User: The target is the universal stress protein UspA from Haloferacales: MAYDRIVVATEGSPCANRGVERAIDLAAESGATVHAVYVVDQGIGRPGDWDIVVERQEAEGEDALDTVGDMGAEAGVEVEKHLRRGQPAEQIVGFTEGIDADLIVMGTCGRSGFDRFRHAGSTTERVLRRSSVPVLAVPPDEST

The starting design is a 70-residue minibinder: FRVRARLRDGEEIDLRASQFEEVLAAGNAGELEIVADSPAGPKKLIVYVLDPRTDRVTEVWVLPVRVRHR

Folding the sequences together gives this model.
């Protein structure tokens, strides 16, 4: 009932996996499609190394998106994979608006909890500020 | 589960878990309005979801809301 299209941002880090798991659980409950987004940050690297850095990030992004697809398949959830290029927060929010998504899900890093998300310039903090839809931030946690 | 809620500006908002469940069940209708001491207008509501046994934050929701000044 609540959601039709859920965007989950994956940055290829272990922290992203908790957000992916949560997004898939929500989608299974609501019948939503998960849109997995990986952003190749074009501001990384020196000018002379640009093509090599971009190719590595694209390969990492494809692997990360394939993992989300596998997790969705295990749960019976439809996953669409999206490799984007640009500034991460801008791409995540812009993509969400472009498909009229209902929710953004992101995993967060840090064992000290969510209070650390307020770091200046972090992708998560920028998404939280800019998003016009709800944002779910999922810290790493072993409680079950 | 338990919840604690505050506006991004810092004002704590009285929110029960059952009220939060109703908000989530309604989905992204874009119509959540709250009465608060903060100035009226669009703001972000930060809702911390806690495990009642450990008081650990298990997830955080940041919701677009419209504040109506009390």
């Amino acid at each position: 009932m609540a959601y039709d299209r859920i965007v989950v941002a994956t940055e290829g880090s272990p922290c992203a996996n908790r957000g992916v798991e949560r997004a898939i659980d929500l989608a299974a409950e609501s019948g939503a499609t998960v849109h997995a987004v990986y952003v190749v940050d074009q501001g990384i690297g020196r000018p002379g190394d640009w093509d090599i850095v971009v190719e590595r990030q694209e390969a990492e992004g494809e692997d990360a998106l394939d993992t989300v697809g596998d997790m969705g398949a295990e749960a019976g959830v439809e996953v669409e994979k999206h490799l984007r290029r640009g500034q991460p927060a801008e791409q995540i929010v812009g993509f969400t608006e472009g498909i009229d998504a209902d929710l953004i899900v992101m995993g967060t890093c840090g064992r000290s909890g969510f209070d650390r998300f307020r770091h200046a310039g972090s992708t998560t903090e920028r998404v939280l500020r800019r998003s016009s839809v709800p944002v779910l931030a999922v810290p790493p946690d072993e409680s079950t | 589960f338990r919840v604690r809620a505050r506006l991004r500006d810092g004002e704590e908002i009285d929110l029960r878990a059952s009220q939060f469940e109703e908000v989530l069940a309604a989905g992204n209708a874009g119509e959540l309005e709250i009465v608060a001491d903060s100035p009226a207008g669009p703001k972000k509501l930060i809702v911390y979801v806690l495990d009642p046994r450990t008081d650990r934050v298990t997830e955080v929701w940041v919701l677009p809301v419209r504040v109506r000044h009390r």

Where do they meet?

Expert: The binder's fourth strand pairs with the target's strand at Val135 and Ala137. Its side chains meet a hydrophobic surface that includes the target's Leu103, Leu128, Pro134 and Leu136, bordered by charged Arg22, Glu125 and Arg129. All structures and outcomes here are computed, not measured. Each design is compared with the reference, the best one so far.

User: Is changing the binder's threonine 58 to lysine and valine 62 to tryptophan likely to make it stickier?

Expert: No, likely unchanged, so the start remains the reference. Lys58 only grazes the target's Val138 and Pro139, as threonine does. Trp62 keeps valine's packing on the target's Leu128 and its backbone hydrogen bond to Val135, so the extra bulk seems tolerated.

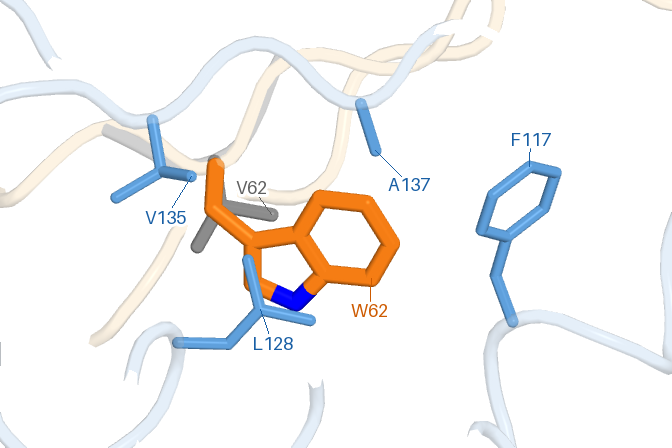
Valine 62 to tryptophan near the target's Leu128 and Val135, with the old side chain gray, the new one orange and target residues blue. The close-ups each come from a single predicted structure, whose polar contacts are dashed; the description keeps to bonds found in a majority of the models.

User: With alanine 25 to valine and tryptophan 61 to tyrosine, is binding going to be worse?

Expert: Yes, it is predicted to be worse. Val25 settles against the target's Met1, which alanine only brushes. However, Trp61 spans the target's Tyr3, Leu103 and Leu136, while Tyr61 reaches only Leu136. The smaller ring probably covers this hydrophobic patch less well.

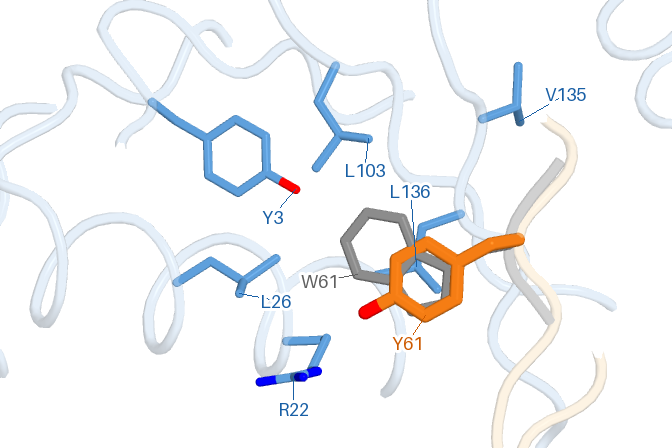
Tryptophan 61 to tyrosine, with the target's Tyr3, Leu103 and Leu136.

User: Which way does binding move with arginine 16 to leucine and glutamate 22 to arginine?

Expert: Neither way, by the prediction. These binder positions, in a loop and the helix, make no lasting contact with the target before or after.

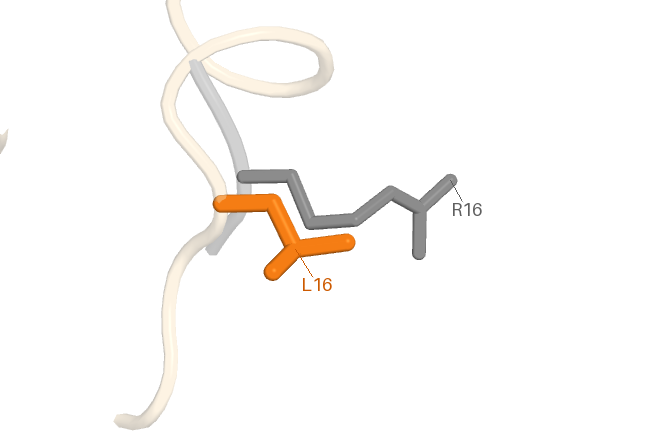
Arginine 16 to leucine, with no target residue close enough to draw.

User: Are asparagine 28 to histidine and valine 57 to leucine likely to make it stickier?

Expert: Yes, likely stickier, and this becomes the reference. Asn28, on the binder's helix, only skims the target's Pro134, whereas the histidine ring rests on Met1, Tyr3 and Pro134. In a binder loop, the longer Leu57 turns a glancing touch on the target's Pro139 into packing on it and Gly113. These gains seem to outweigh two lost contacts, Trp61 with the target's Tyr3 and Pro64 with its Val133, though either substitution could be responsible.

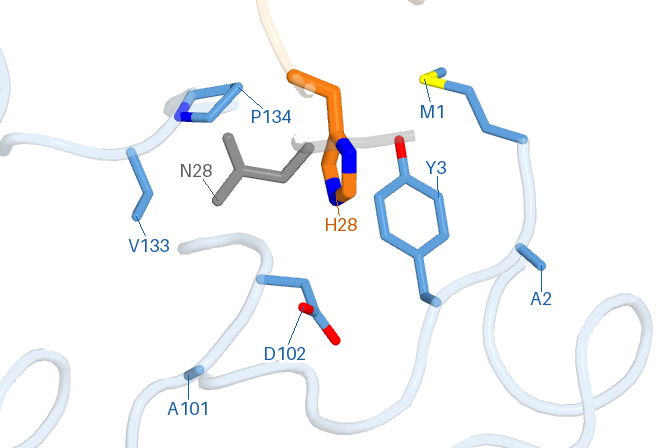
Asparagine 28 to histidine, with the target's Met1, Tyr3 and Pro134.

User: Do tyrosine 48 to phenylalanine and glutamate 59 to aspartate weaken binding?

Expert: Yes, the predicted loss is large. Tyr48, on the binder's third strand, lies against the target's Phe114, and phenylalanine loses that contact. Asp59 keeps glutamate's salt bridge to the target's Arg22 and its packing on Leu136. The visible loss is at 48, but the shorter acid might also strain the fit.

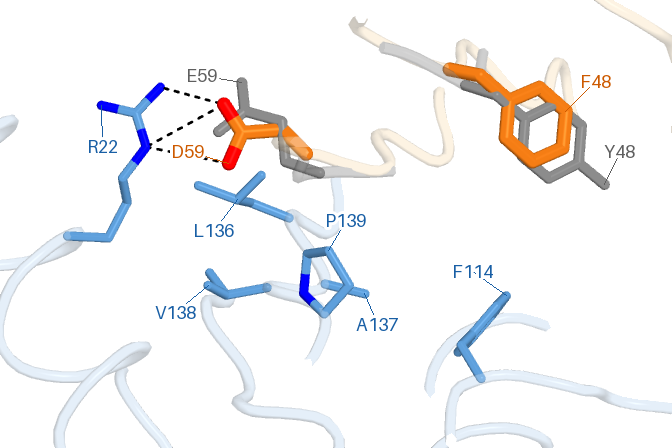
Glutamate 59 to aspartate and tyrosine 48 to phenylalanine, with the target's Arg22, Phe114 and Leu136.

User: What direction does binding take with glycine 27 to alanine and glutamate 31 to aspartate?

Expert: Upward: predicted binding improves, and both substitutions join the reference. The contacts explain little. Position 27 still just grazes the target's Pro134, and loop position 31 stays clear of the target, although the binder's Pro64 regains the target's Val133. Alanine favors helices more than glycine does, so it may steady the helix carrying His28.

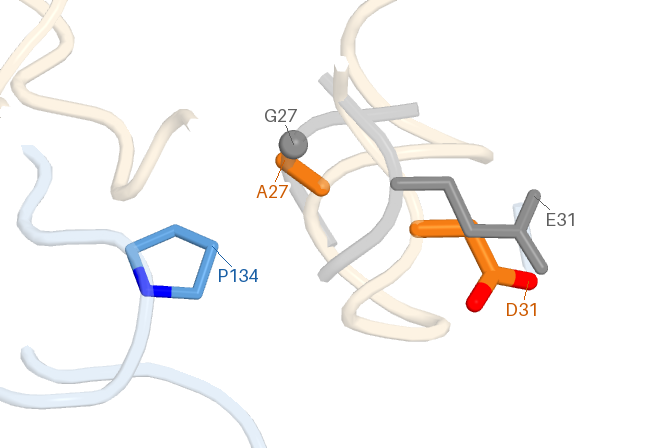
Glycine 27 to alanine and glutamate 31 to aspartate, with the target's Pro134.

User: Would glutamine 19 to glutamate and valine 35 to glutamate make it stickier?

Expert: No, likely unchanged. Neither position, on the binder's helix and second strand, engages the target steadily, and the new charges find no partner there.

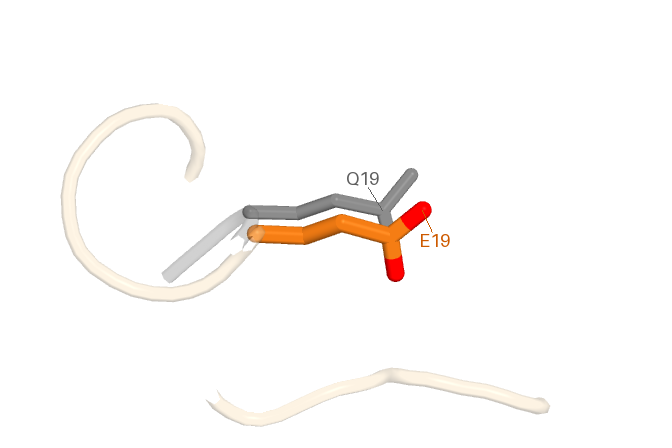
Glutamine 19 to glutamate, with no target residue within drawing range.

User: Is arginine 6 to glutamate, together with valine 35 to glutamate, going to bind worse?

Expert: No, it is expected to bind about equally. On the binder's first strand, Arg6 has no stable target contact, while Glu6 forms a salt bridge with the target's Arg118. Position 35 stays out of contact, and the binder's Leu24 picks up the target's Met1. An exposed salt bridge may gain little because water competes for both charges.

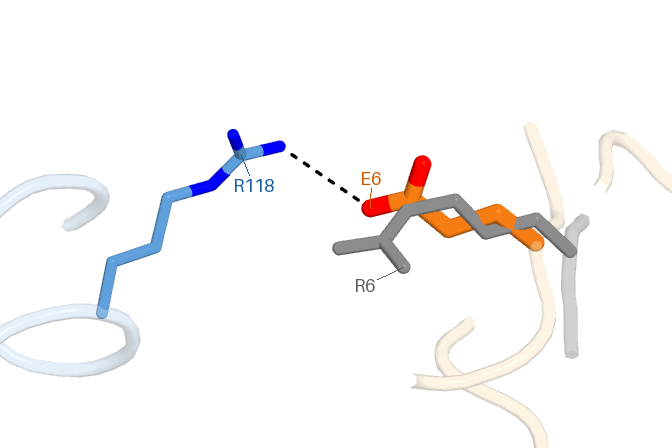
Arginine 6 to glutamate, with the target's Arg118.

User: And which way for arginine 6 to glutamate with glutamine 19 to glutamate?

Expert: No directional change is predicted. Glu6 again pairs with the target's Arg118, and position 19 again touches nothing steadily. The bridge appears in two designs without a benefit, so the reference keeps Arg6.

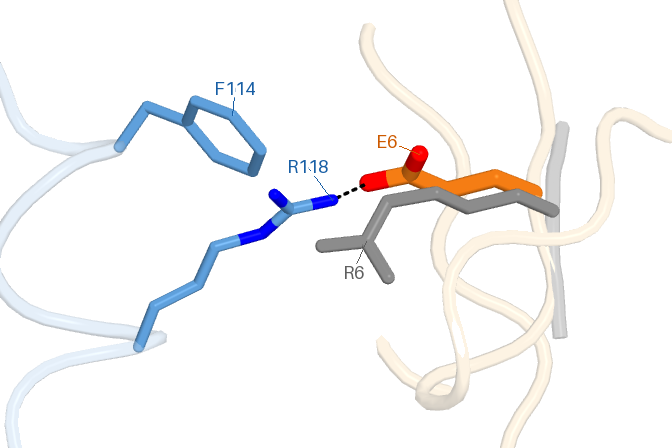
Arginine 6 to glutamate, with the target's Phe114 and Arg118.

User: Are alanine 27 to glycine and leucine 45 to alanine likely to make it stickier?

Expert: No, likely far less sticky. Gly27 loses alanine's light touch on the target's Pro134, and the binder's Arg8 loses its salt bridge to the target's Glu125. Position 45, on the third strand, has no steady target contact either way. Shrinking both side chains may loosen the binder's own fold.

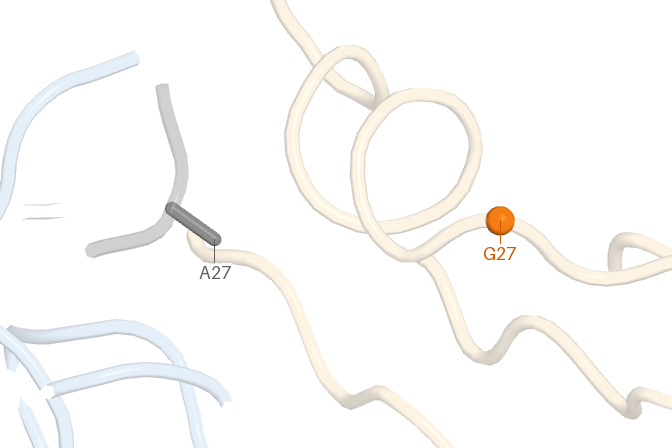
Alanine 27 to glycine, with the old binder laid onto the new pose and no target residue near enough to draw.

User: Is binding worse with alanine 27 to leucine and leucine 63 to glutamine?

Expert: Yes, much worse in the prediction. Leu27 also loses the touch on the target's Pro134, while Gln63 still lies on that proline but offers a polar amide in place of leucine's hydrocarbon. The binder's Lys44 gains a hydrogen bond to the target's Leu128 backbone, but Arg8 lets go of Glu125 and Arg129, and His28 of Asp102. Such scattered changes suggest that the binder shifts.

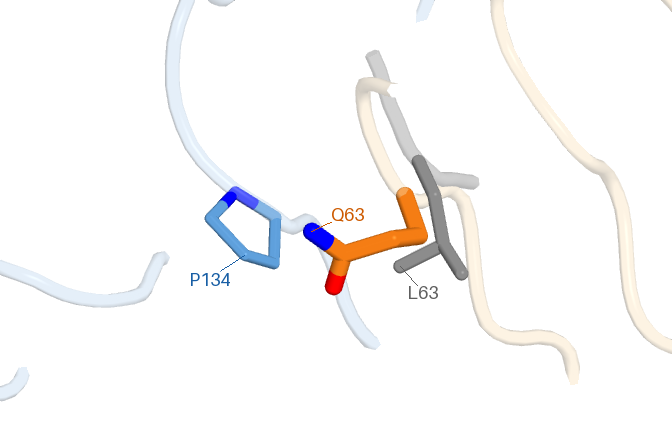
Leucine 63 to glutamine, with the target's Pro134.

User: Where does binding go with arginine 56 to histidine and leucine 63 to phenylalanine?

Expert: Predicted binding stays level, so the reference stands. The binder's loop residue Arg56 packs and forms a salt bridge with the target's Glu142. Histidine keeps only the packing, which suggests that the bridge is dispensable. Phe63 covers the target's Pro134 as leucine does, and both are nonpolar partners for its ring.

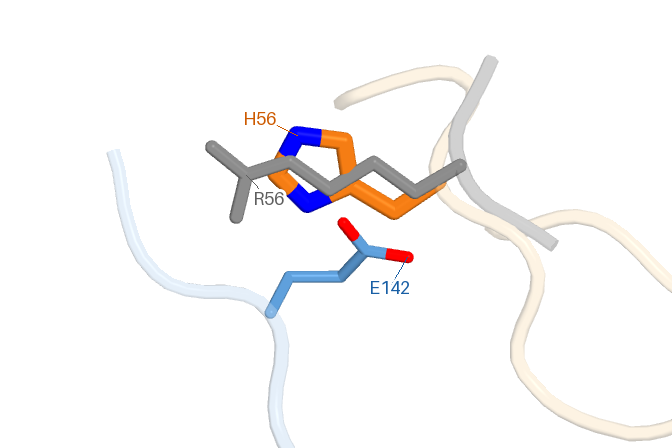
Arginine 56 to histidine, with the target's Glu142.

User: Might arginine 56 to proline and valine 62 to isoleucine make it stickier?

Expert: No, likely much less sticky. Pro56 loses all contact with the target's Glu142, and the binder's Arg8 comes off the target's Arg129. Ile62 preserves the packing on the target's Leu128 and the backbone bond to Val135. Proline may distort the loop, though isoleucine's branched shape could also contribute.

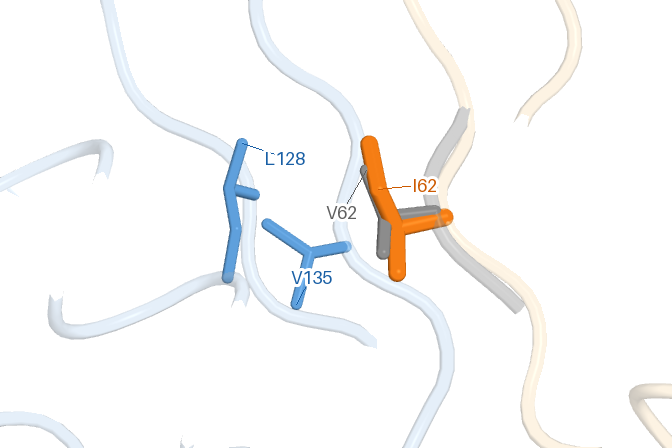
Valine 62 to isoleucine, with the target's Leu128 and Val135.

User: Is the variant with lysine 44 to leucine and arginine 56 to glutamine going to bind worse?

Expert: Yes, it is modelled as worse. Lys44, on the binder's third strand, lies along the target's Arg129 and donates a hydrogen bond to the Ser131 backbone. Leucine's side chain has no donor and merely brushes the target's Leu128. Gln56 keeps only faint contact with the target's Glu142, so both positions give something up.

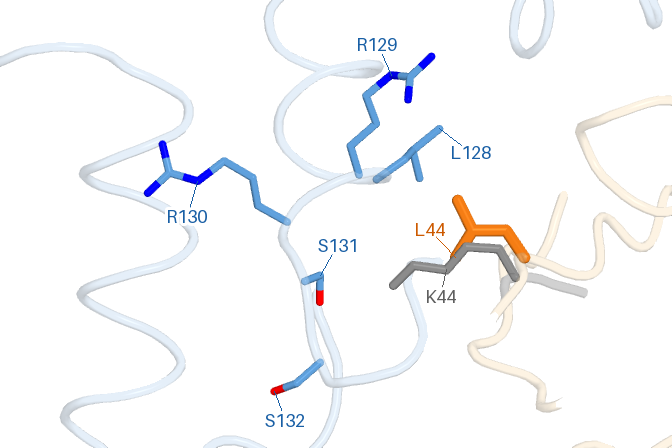
Lysine 44 to leucine, with the target's Leu128, Arg129 and Ser131.

User: Which way does binding move with valine 60 to tyrosine and tryptophan 61 to phenylalanine?

Expert: Downward: predicted binding deteriorates sharply. Tyr60 keeps the backbone bond to the target's Ala137, but packs on that residue instead of Phe114. Phe61 holds the target's Leu136 and loses Leu103, as tyrosine does there. The binder's Arg8 also leaves the target's Glu125 and Arg129. A larger residue beside a smaller one may change how the strand sits.

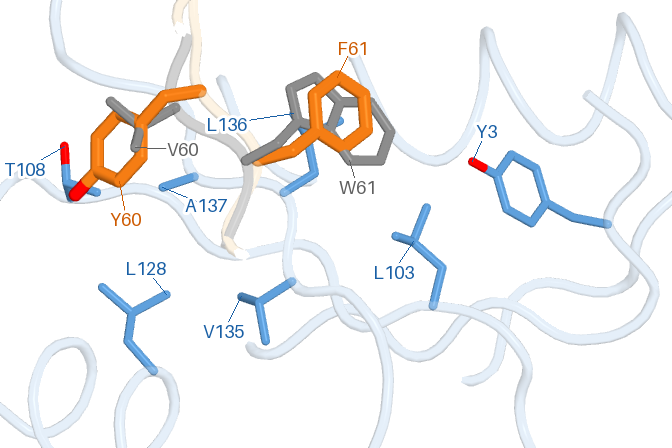
Valine 60 to tyrosine and tryptophan 61 to phenylalanine, with the target's Leu103, Leu136 and Ala137.

User: Are lysine 44 to glutamate and glutamate 59 to lysine likely to make it stickier?

Expert: No, likely far less sticky, and the complex is too uncertain to read new contacts from. In the reference, Lys44 bonds to the target's Ser131 backbone and Glu59 pairs with its Arg22. Reversing both charges would plausibly remove a donor and put two positive groups face to face.

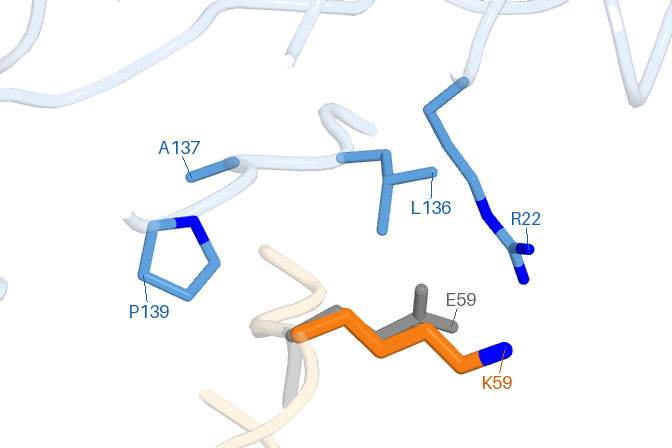
Glutamate 59 to lysine, with the target's Arg22 and Leu136.

User: Do alanine 25 to aspartate and glutamate 59 to leucine make binding worse?

Expert: Yes, weaker binding is expected. Asp25, like alanine, only skims the target's Met1. Leu59 packs on the target's Arg22 and Leu136 but cannot form glutamate's salt bridge. That probably costs more than Trp61's new contact with the target's Pro134 returns, though aspartate may also unsettle the helix.

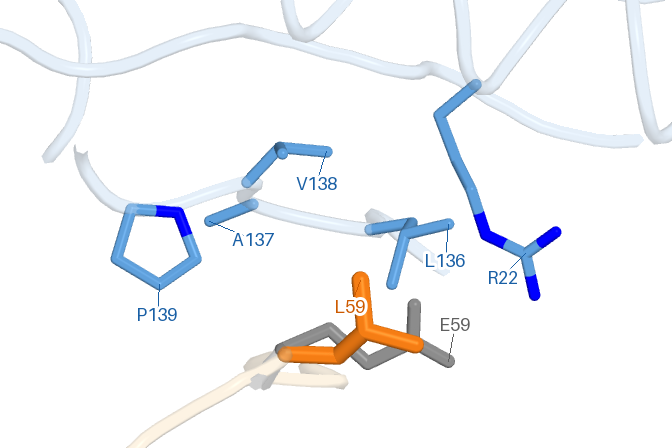
Glutamate 59 to leucine, with the target's Arg22 and Leu136.

User: Which design is best overall?

Expert: The one carrying Ala27, His28, Asp31 and Leu57: FRVRARLRDGEEIDLRASQFEEVLAAAHAGDLEIVADSPAGPKKLIVYVLDPRTDRLTEVWVLPVRVRHR

It is predicted to bind far better than the start, and its modelled interface is confident.

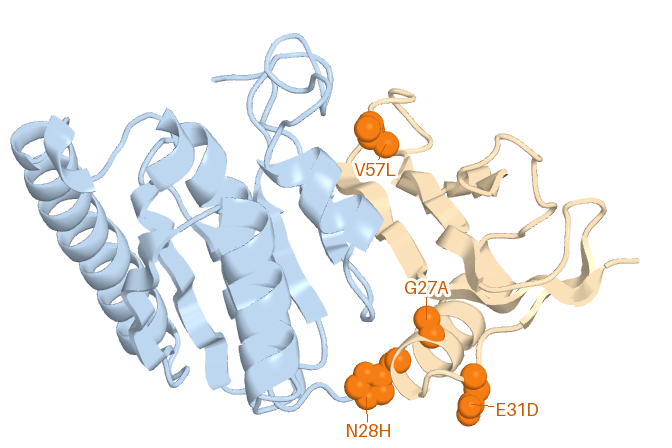
The whole final complex, target pale blue and binder pale orange, with side chains that differ from the start as orange spheres.

User: What does this target want from a binder?

Expert: The predictions favor a strand whose positions 60 and 62 hydrogen-bond to the target's Ala137 and Val135 backbone. Along it, they favor Val60 against the target's Phe114, broad Trp61 across Leu103 and Leu136, valine or tryptophan at 62 on Leu128, and leucine or phenylalanine at 63, with Pro64, over Pro134.

Around that core, they favor Glu59 opposite the target's Arg22, Lys44 donating to Ser131, Arg8 paired with Glu125, and arginine or histidine at 56 against Glu142. Tyr48 is best kept. The gains come with His28 plus Leu57, which add packing at the edges, and Ala27 plus Asp31.

The predictions disfavor designs with smaller rings at 61, glycine or leucine at 27, glutamine at 63, proline at 56, or replacements at 44 and 59. Because substitutions come in pairs, each individual preference is an inference. Changing charges at 6, 16, 19, 22 or 35 brings no predicted gain.